# Changing a nanobody against a SnoaL-like domain-containing protein

The target, a SnoaL-like domain-containing protein: MTSSASIPSLDGRRFTMVSSTTSVVDADAPSEFVYREKDGAIWGDYSGDTVTFGRFVGTRTGDTIWVSFVHVLAADGTVVTGNGESELELTDDGRIRLVEHYEMHDLPQLSVCEEPAAA

The starting nanobody, numbered sequentially along its chain: EVQLVESGGGLVQPGRSLTLSCAASGFTVSKSAMGWYRQAPGKQRELVALINSDSTQYADSVKGRFTISRDNAKNSIYLQMNSLRPEDTALYYCAKFLPTPWYYDDDDQAYWGQGTQVTVSS

A model of the two together, with the target as the first chain:
């Protein structure tokens, strides 16, 4: 399998969710993420849509990230924790995408976040 | 307030059909990912069918027999269940998914209805 050069550092980059098989993305108020990265560690925060505030921490190995997260649901204040794994990709115009493949009771699902396009 | 009301369950013989209905209020079904779950006694709740926009997905155990659909005018979703088997016996729930940035336990990612019982036996 042919791979190009490593995808750049995520440090200081912002992402929004652009598609999900388990939700209809709200273009007016999408979830927004701010990433930091140093020495293979990644961390950051997010908010929007159903989440009042969330934080994550994890690691990056090549073009794969693994995170543990915690966030507060806007609807009732419930605190949720979990884990996520994403593959990094580049769009045709050089923006970074984060692609999370997961399963819900053996049904494959997909969520995609991207850096915002230039206005 | 989000509300989901399932109906259409009942007792049927193997090989027969049922249609489950889920009337939604407090949100627009066409702007949400929705699904049908079922829970048999002593078992974990499982996702049976999912609809998001015009995409649908089905558990392998029901693929080809069950069909999820949406009626935007009635703000409802349905589950057409054909060729019912005893193992389809369960309490069936309609669910509205909460969009979140990261996947986690389904119980915390959805609003649930009360459920409607489907019993398939001779």
């Amino acid at each position: 399998m042919t791979s190009s050069a490593s995808i750049p550092s995520l440090d200081g980059r912002r992402f929004t969710m652009v598609s999900s098989t388990t939700s209809v993305v709200d273009a007016d108020a999408p979830s927004e993420f701010v990433y930091r990265e140093k020495d293979g560690a990644i961390w950051g925060d997010y908010s929007g849509d159903t989440v009042t505030f969330g934080r994550f921490v994890g690691t990056r190995t090549g073009d794969t990230i693994w995170v543990s997260f915690v966030h507060v649901l806007a609807a009732d204040g419930t605190v949720v924790t979990g884990n996520g794994e994403s593959e990094l990709e580049l769009t045709d115009d050089g923006r970074i995408r984060l692609v999370e493949h997961y399963e819900m009771h053996d049904l494959p699902q997909l969520s995609v976040c991207e850096e915002p396009a230039a206005a | 307030e989000v509300q989901l009301v399932e109906s259409g369950g009942g007792l049927v013989q193997p090989g027969r059909s049922l249609t489950l209905s889920c009337a939604a209020s407090g949100f627009t079904v066409s702007k949400s990912a929705m699904g049908w779950y079922r829970q048999a006694p002593g078992k974990q709740r499982e996702l049976v069918a999912l609809i998001n926009s015009d995409s649908t997905q089905y558990a392998d155990s029901v693929k080809g027999r069950f069909t999820i659909s949406r009626d935007n005018a009635k703000n409802s979703i349905y589950l057409q269940m054909n060729s019912l088997r005893p193992e389809d016996t369960a309490l069936y729930y309609c669910a509205k998914f909460l969009p979140t940035p990261w996947y986690y336990d389904d119980d915390d990612q959805a609003y649930w209805g009360q459920g409607t019982q489907v019993t398939v036996s001779s």

All structures and outcomes here were computed, and none was measured.

## Lysine 31 to valine, proline 99 to threonine, threonine 100 to tyrosine

With these three changes, predicted binding deteriorated versus the starting design, which remained the incumbent. Binder position 31 lies in the CDR1 loop, and the other two in CDR3. Neither design could be placed reliably on the target, so contacts could not explain the loss.

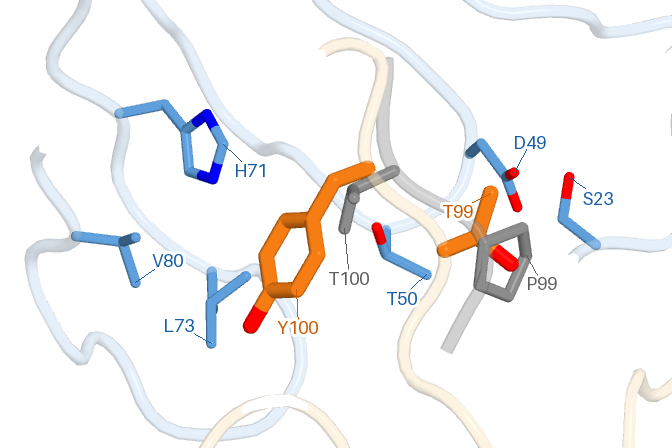
Proline 99 to threonine and threonine 100 to tyrosine, with old side chains gray, new ones orange, and target residues including Ser23, Thr50 and His71 blue. The close-ups each come from a single predicted structure, whose polar contacts are dashed; a bond that most other predictions lack is treated as absent in the text.

## Tyrosine 103 to methionine

This CDR3 change left the predicted stability of the complex about the same. A flexible side chain replaced an aromatic one, but the binder's placement stayed uncertain and the incumbent stood.

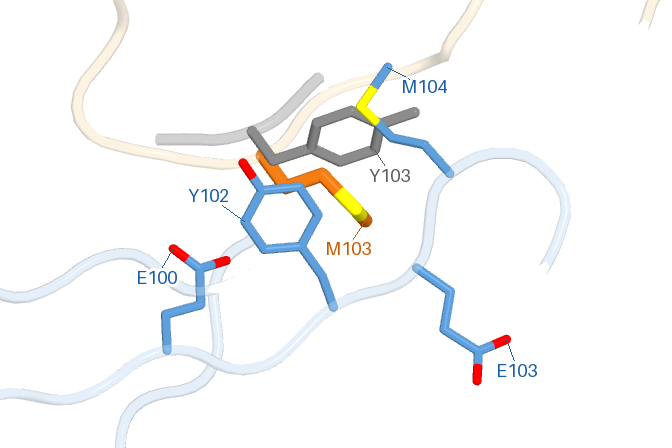
Tyrosine 103 to methionine, with target Glu100, Tyr102, Glu103 and Met104.

## Glutamine 57 to glutamate

Adding a negative charge at this CDR2 position produced weaker predicted binding, and the change was dropped. There was no dependable model of the interface to show why.

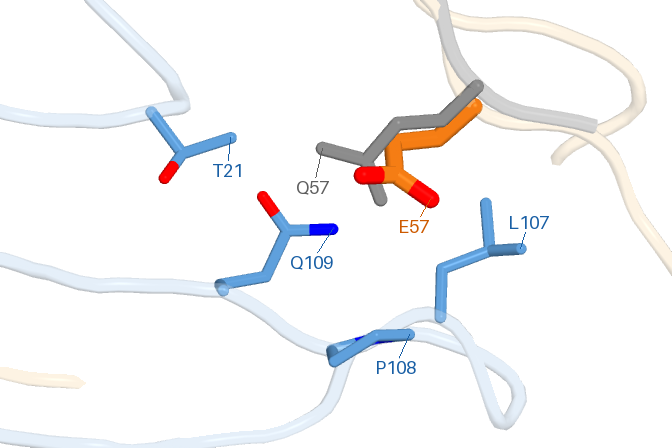
Glutamine 57 to glutamate, with target Thr21, Leu107, Pro108 and Gln109.

## Glutamine 57 to histidine

With histidine at the same position, predicted binding also fell below the incumbent's. Glutamine stayed; its neutral amide may suit the site better than an acid or a ring, though no trustworthy contacts backed that reading.

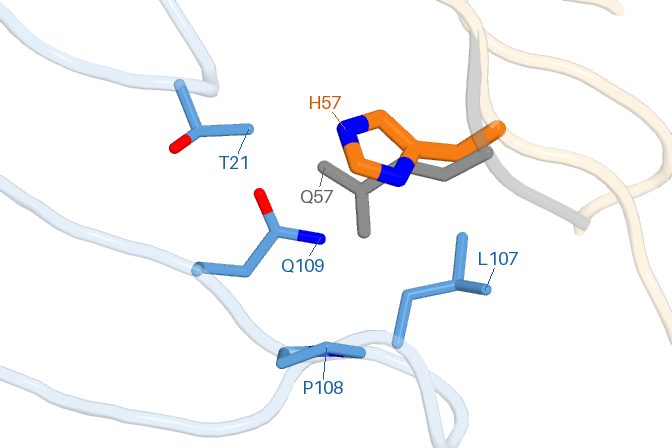
Glutamine 57 to histidine, with target Thr21, Leu107, Pro108 and Gln109.

## Leucine 98 to isoleucine, threonine 100 to phenylalanine, tyrosine 103 to arginine

Together, these CDR3 changes greatly stabilized the modelled complex, and the variant became the incumbent. The binder now had a well-defined position on the target.

Its Ile98 rested against target Thr50 and Leu73, while its Phe100 nestled among target Phe33, Tyr46, Val51, Phe69 and His71. Binder Arg103 lay against target Tyr102 and formed a backbone-to-backbone hydrogen bond with target Asn83.

A phenyl ring plausibly fills that largely aromatic pocket better than a small, polar threonine. Still, the changes arrived together, so none could take sole credit.

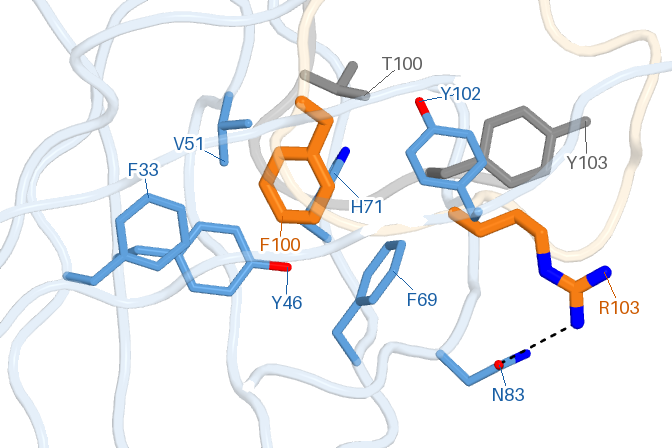
Tyrosine 103 to arginine and threonine 100 to phenylalanine, with target residues including Phe33, Tyr46, Phe69, Asn83 and Tyr102.

## Lysine 31 to leucine

This change produced essentially unaltered predicted binding and was not kept. Binder Lys31 had only grazed target Val24, whereas leucine leaned on target Ala27. Elsewhere, binder Lys96 gained a salt bridge to target Asp28, and binder Pro99 and Trp102 gained contacts with target Asp28 and Tyr46, respectively. The extra contacts brought no clear advantage.

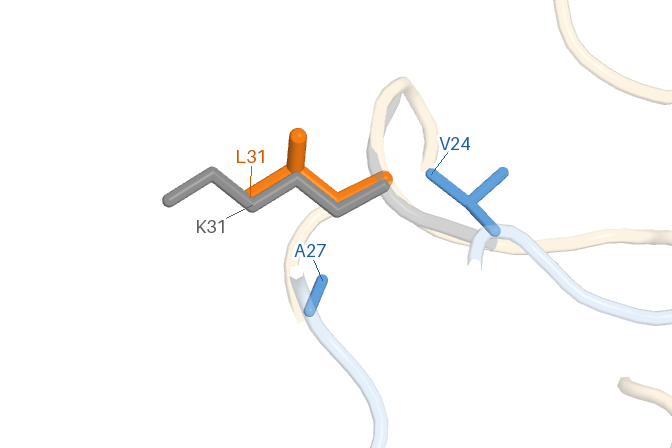
Lysine 31 to leucine, with target Val24 and Ala27 and the old binder laid onto the new pose.

## Leucine 50 to threonine

With threonine at this CDR2 position, predicted binding held steady, and the incumbent stayed. Leucine had brushed target Thr21, Thr22, Met104 and Gln109, while threonine just reached target Leu107. Trading one marginal contact surface for another probably mattered little.

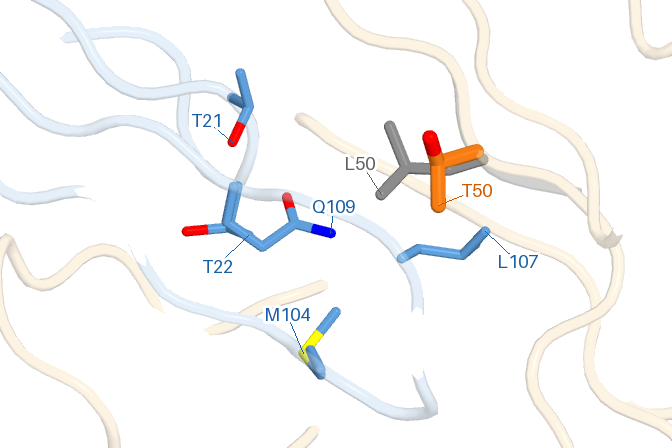
Leucine 50 to threonine, with target Thr21, Thr22, Met104, Leu107 and Gln109.

## Tryptophan 102 to leucine

This CDR3 change severely destabilized the predicted complex and was discarded. The tryptophan had pressed against target Phe33, Phe56, Val67, Phe69, Gly84 and Glu100, also hydrogen bonding to that glutamate. With leucine, the binder could no longer be placed reliably.

Hydrophobicity alone was apparently insufficient here: leucine has neither the broad surface of the indole ring nor its hydrogen-bond donor.

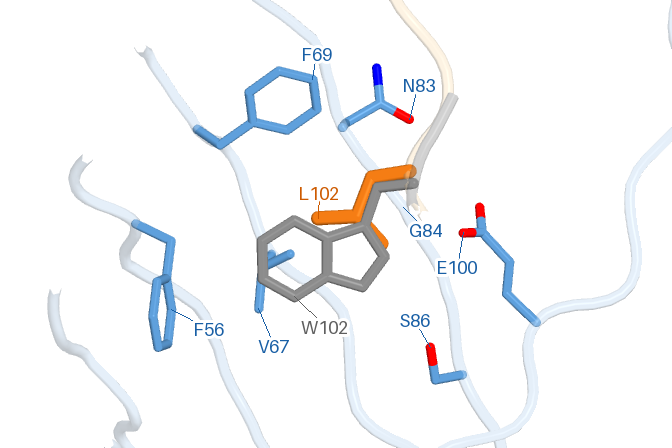
Tryptophan 102 to leucine, with target residues including Phe56, Val67, Phe69 and Glu100.

## Lysine 31 to phenylalanine

An aromatic ring here yielded about the same predicted binding, so lysine stayed. Both side chains merely skimmed target Val24, suggesting that the ring found little to grip.

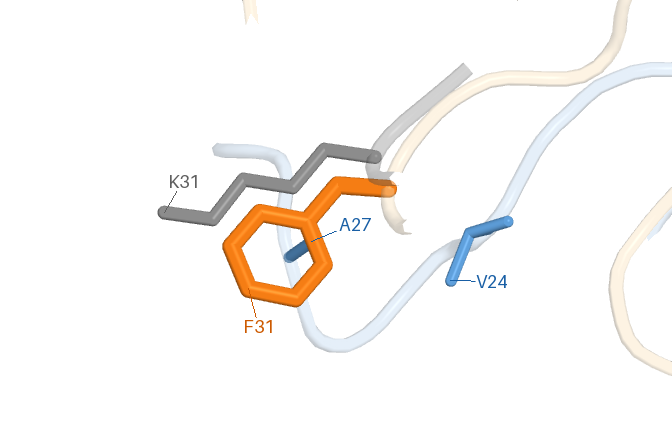
Lysine 31 to phenylalanine, with target Val24 and Ala27.

## Arginine 103 to glycine, aspartate 105 to asparagine, tyrosine 111 to leucine

After these CDR3 changes, predicted binding deteriorated sharply, and the incumbent was retained. Binder Arg103 and Asp105 had paired their backbones with target Asn83 and Thr81, respectively. Asp105 had also made further hydrogen bonds to both, and binder Tyr111 had rested on target Ala75.

The variant had no convincing placement. Glycine may have loosened the backbone pairing, and asparagine, which swaps an acceptor oxygen for a donor group, may have upset the polar contacts. The individual effects could not be separated.

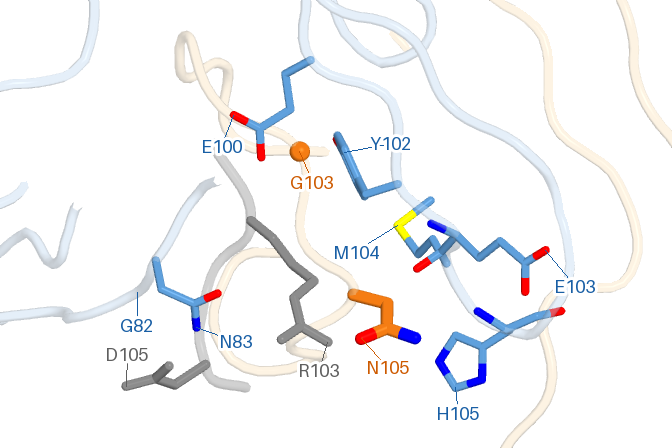
Aspartate 105 to asparagine and arginine 103 to glycine, with the variant laid onto the earlier pose beside target residues including Gly82, Asn83 and Tyr102.

## Phenylalanine 97 to valine

Shrinking this CDR3 residue left the modelled complex about as stable as before, and the change was not adopted. Phenylalanine had contacted target Met104, whereas valine met target Thr22. Binder Phe100 gained a backbone hydrogen bond to target Tyr102 and binder Trp102 reached target Tyr46, but binder Ala33 lost its contact with target Ser23. Gains and losses may have cancelled.

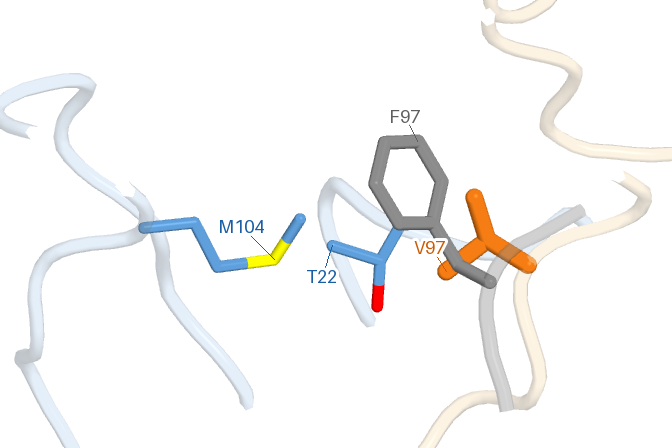
Phenylalanine 97 to valine, with target Thr22 and Met104.

## Glutamine 109 to leucine

This CDR3 change produced tighter predicted binding and was carried forward. The binder's glutamine had made only glancing contact with target Leu73 and Val80, while leucine settled against Val80. A nonpolar side chain probably matched this hydrophobic patch better than an amide, which is costly to pull away from water.

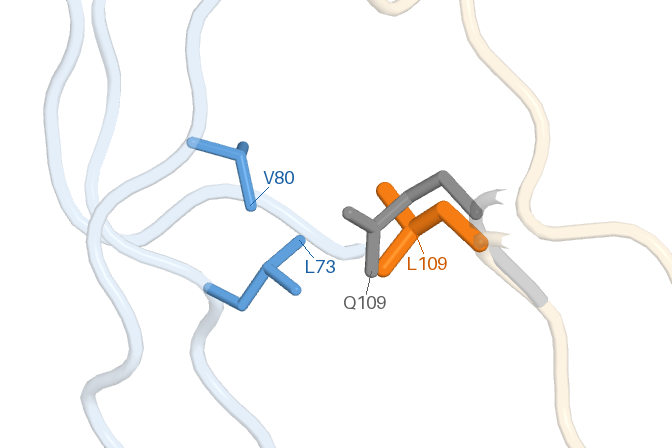
Glutamine 109 to leucine, with target Leu73 and Val80.

## Phenylalanine 97 to isoleucine

With isoleucine here, predicted binding improved over the incumbent, and this variant took its place. Phenylalanine had sat against target Thr22 and Met104, which isoleucine touched only lightly, so the direct contacts did not explain the gain.

Elsewhere, binder Leu50 now packed against target Met104 and binder Gln57 hydrogen bonded to target Gln109, although binder Pro101 lost a backbone hydrogen bond to target Ser111. Isoleucine may have let its neighbours settle differently. Smaller size alone is a doubtful explanation, since valine had brought no gain, albeit before binder Leu109 was present.

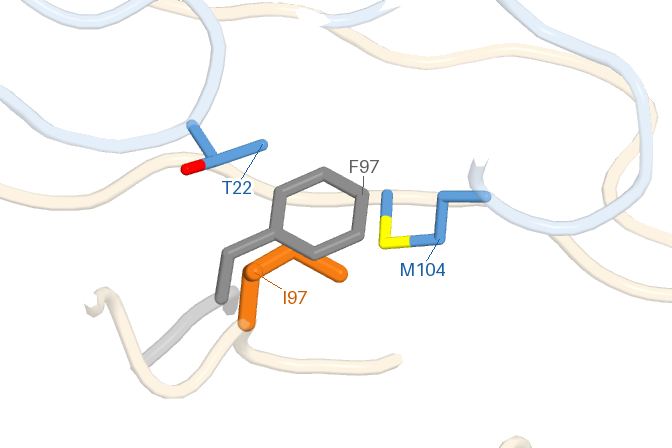
Phenylalanine 97 to isoleucine, with target Thr22 and Met104.

## Lysine 31 to arginine, proline 99 to serine, phenylalanine 100 to threonine

This combination strongly destabilized the predicted complex and was rejected. Binder Arg31, like lysine, hardly reached target Val24. Binder Pro99 had rested on target Ser23 and Thr50, and serine made hydrogen bonds with both and with target Asp49. Binder Thr100 only skirted the pocket that phenylalanine had filled, and binder Trp102 lost its hydrogen bond to target Ser86.

Lost aromatic packing plausibly outweighed the new contacts, though removing proline's rigidity could also have contributed.

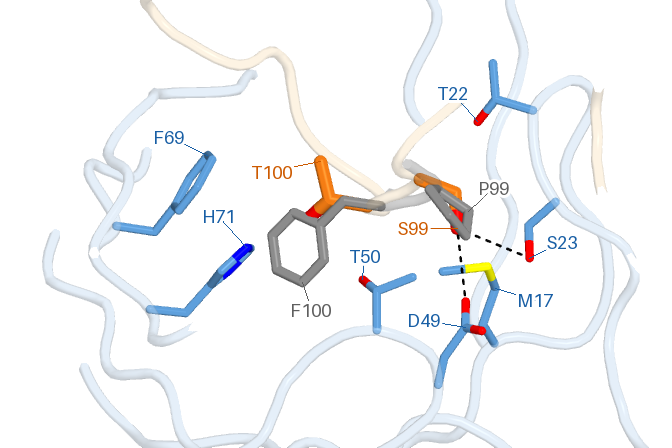
Phenylalanine 100 to threonine and proline 99 to serine, with target residues including Ser23, Asp49, Thr50, Phe69 and His71.

## Lysine 31 to leucine, alongside Ile97 and Leu109

On the updated incumbent, this change again gave much the same predicted binding and was not kept. Leucine, like lysine, only brushed target Val24, consistent with a peripheral position.

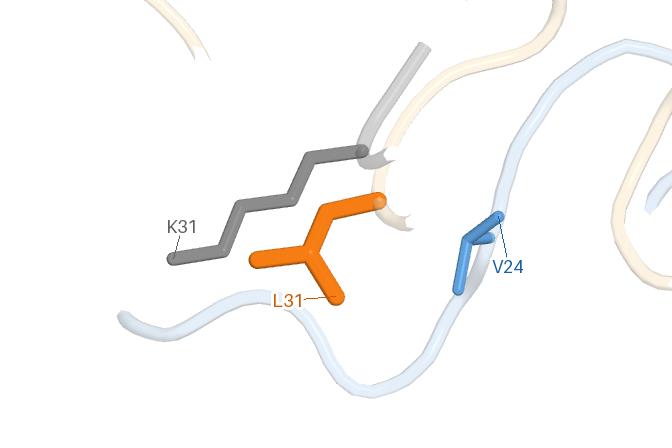
Lysine 31 to leucine, with target Val24.

## What this target wants from a binder

The best design overall combined phenylalanine 97 to isoleucine, leucine 98 to isoleucine, threonine 100 to phenylalanine, tyrosine 103 to arginine and glutamine 109 to leucine. It had a confidently modelled interface and was predicted to bind far better than the start.

Its sequence: EVQLVESGGGLVQPGRSLTLSCAASGFTVSKSAMGWYRQAPGKQRELVALINSDSTQYADSVKGRFTISRDNAKNSIYLQMNSLRPEDTALYYCAKIIPFPWRYDDDDLAYWGQGTQVTVSS

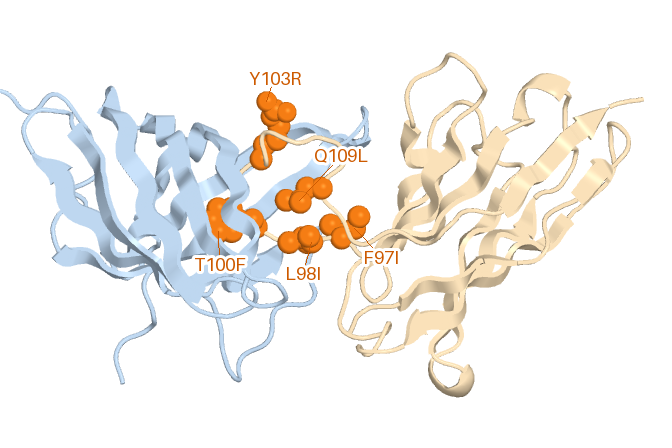
The final complex, with the target pale blue, the binder pale orange and side chains that differ from the start as orange spheres.

The predictions favored an interface carried by CDR3, with large aromatics at binder positions 100 and 102 filling the pocket around target Phe33 and Phe69. Binder Trp102, which also hydrogen bonded to target Ser86 and Glu100, had the most direct support, because it was changed on its own. Beside the pocket, the favored design held binder Arg103 and Asp105 along the target strand from Thr81 to Asn83.

Around that core, the predictions favored aliphatic side chains: binder Ile97, binder Ile98 against target Leu73, and binder Leu109 against target Val80. Binder position 31 tolerated leucine or phenylalanine without benefit. The predictions argued against glutamate or histidine at binder position 57, at least in the starting design, and most strongly against shrinking Trp102 to leucine or making combined changes that removed Phe100 or the strand-pairing Arg103 and Asp105.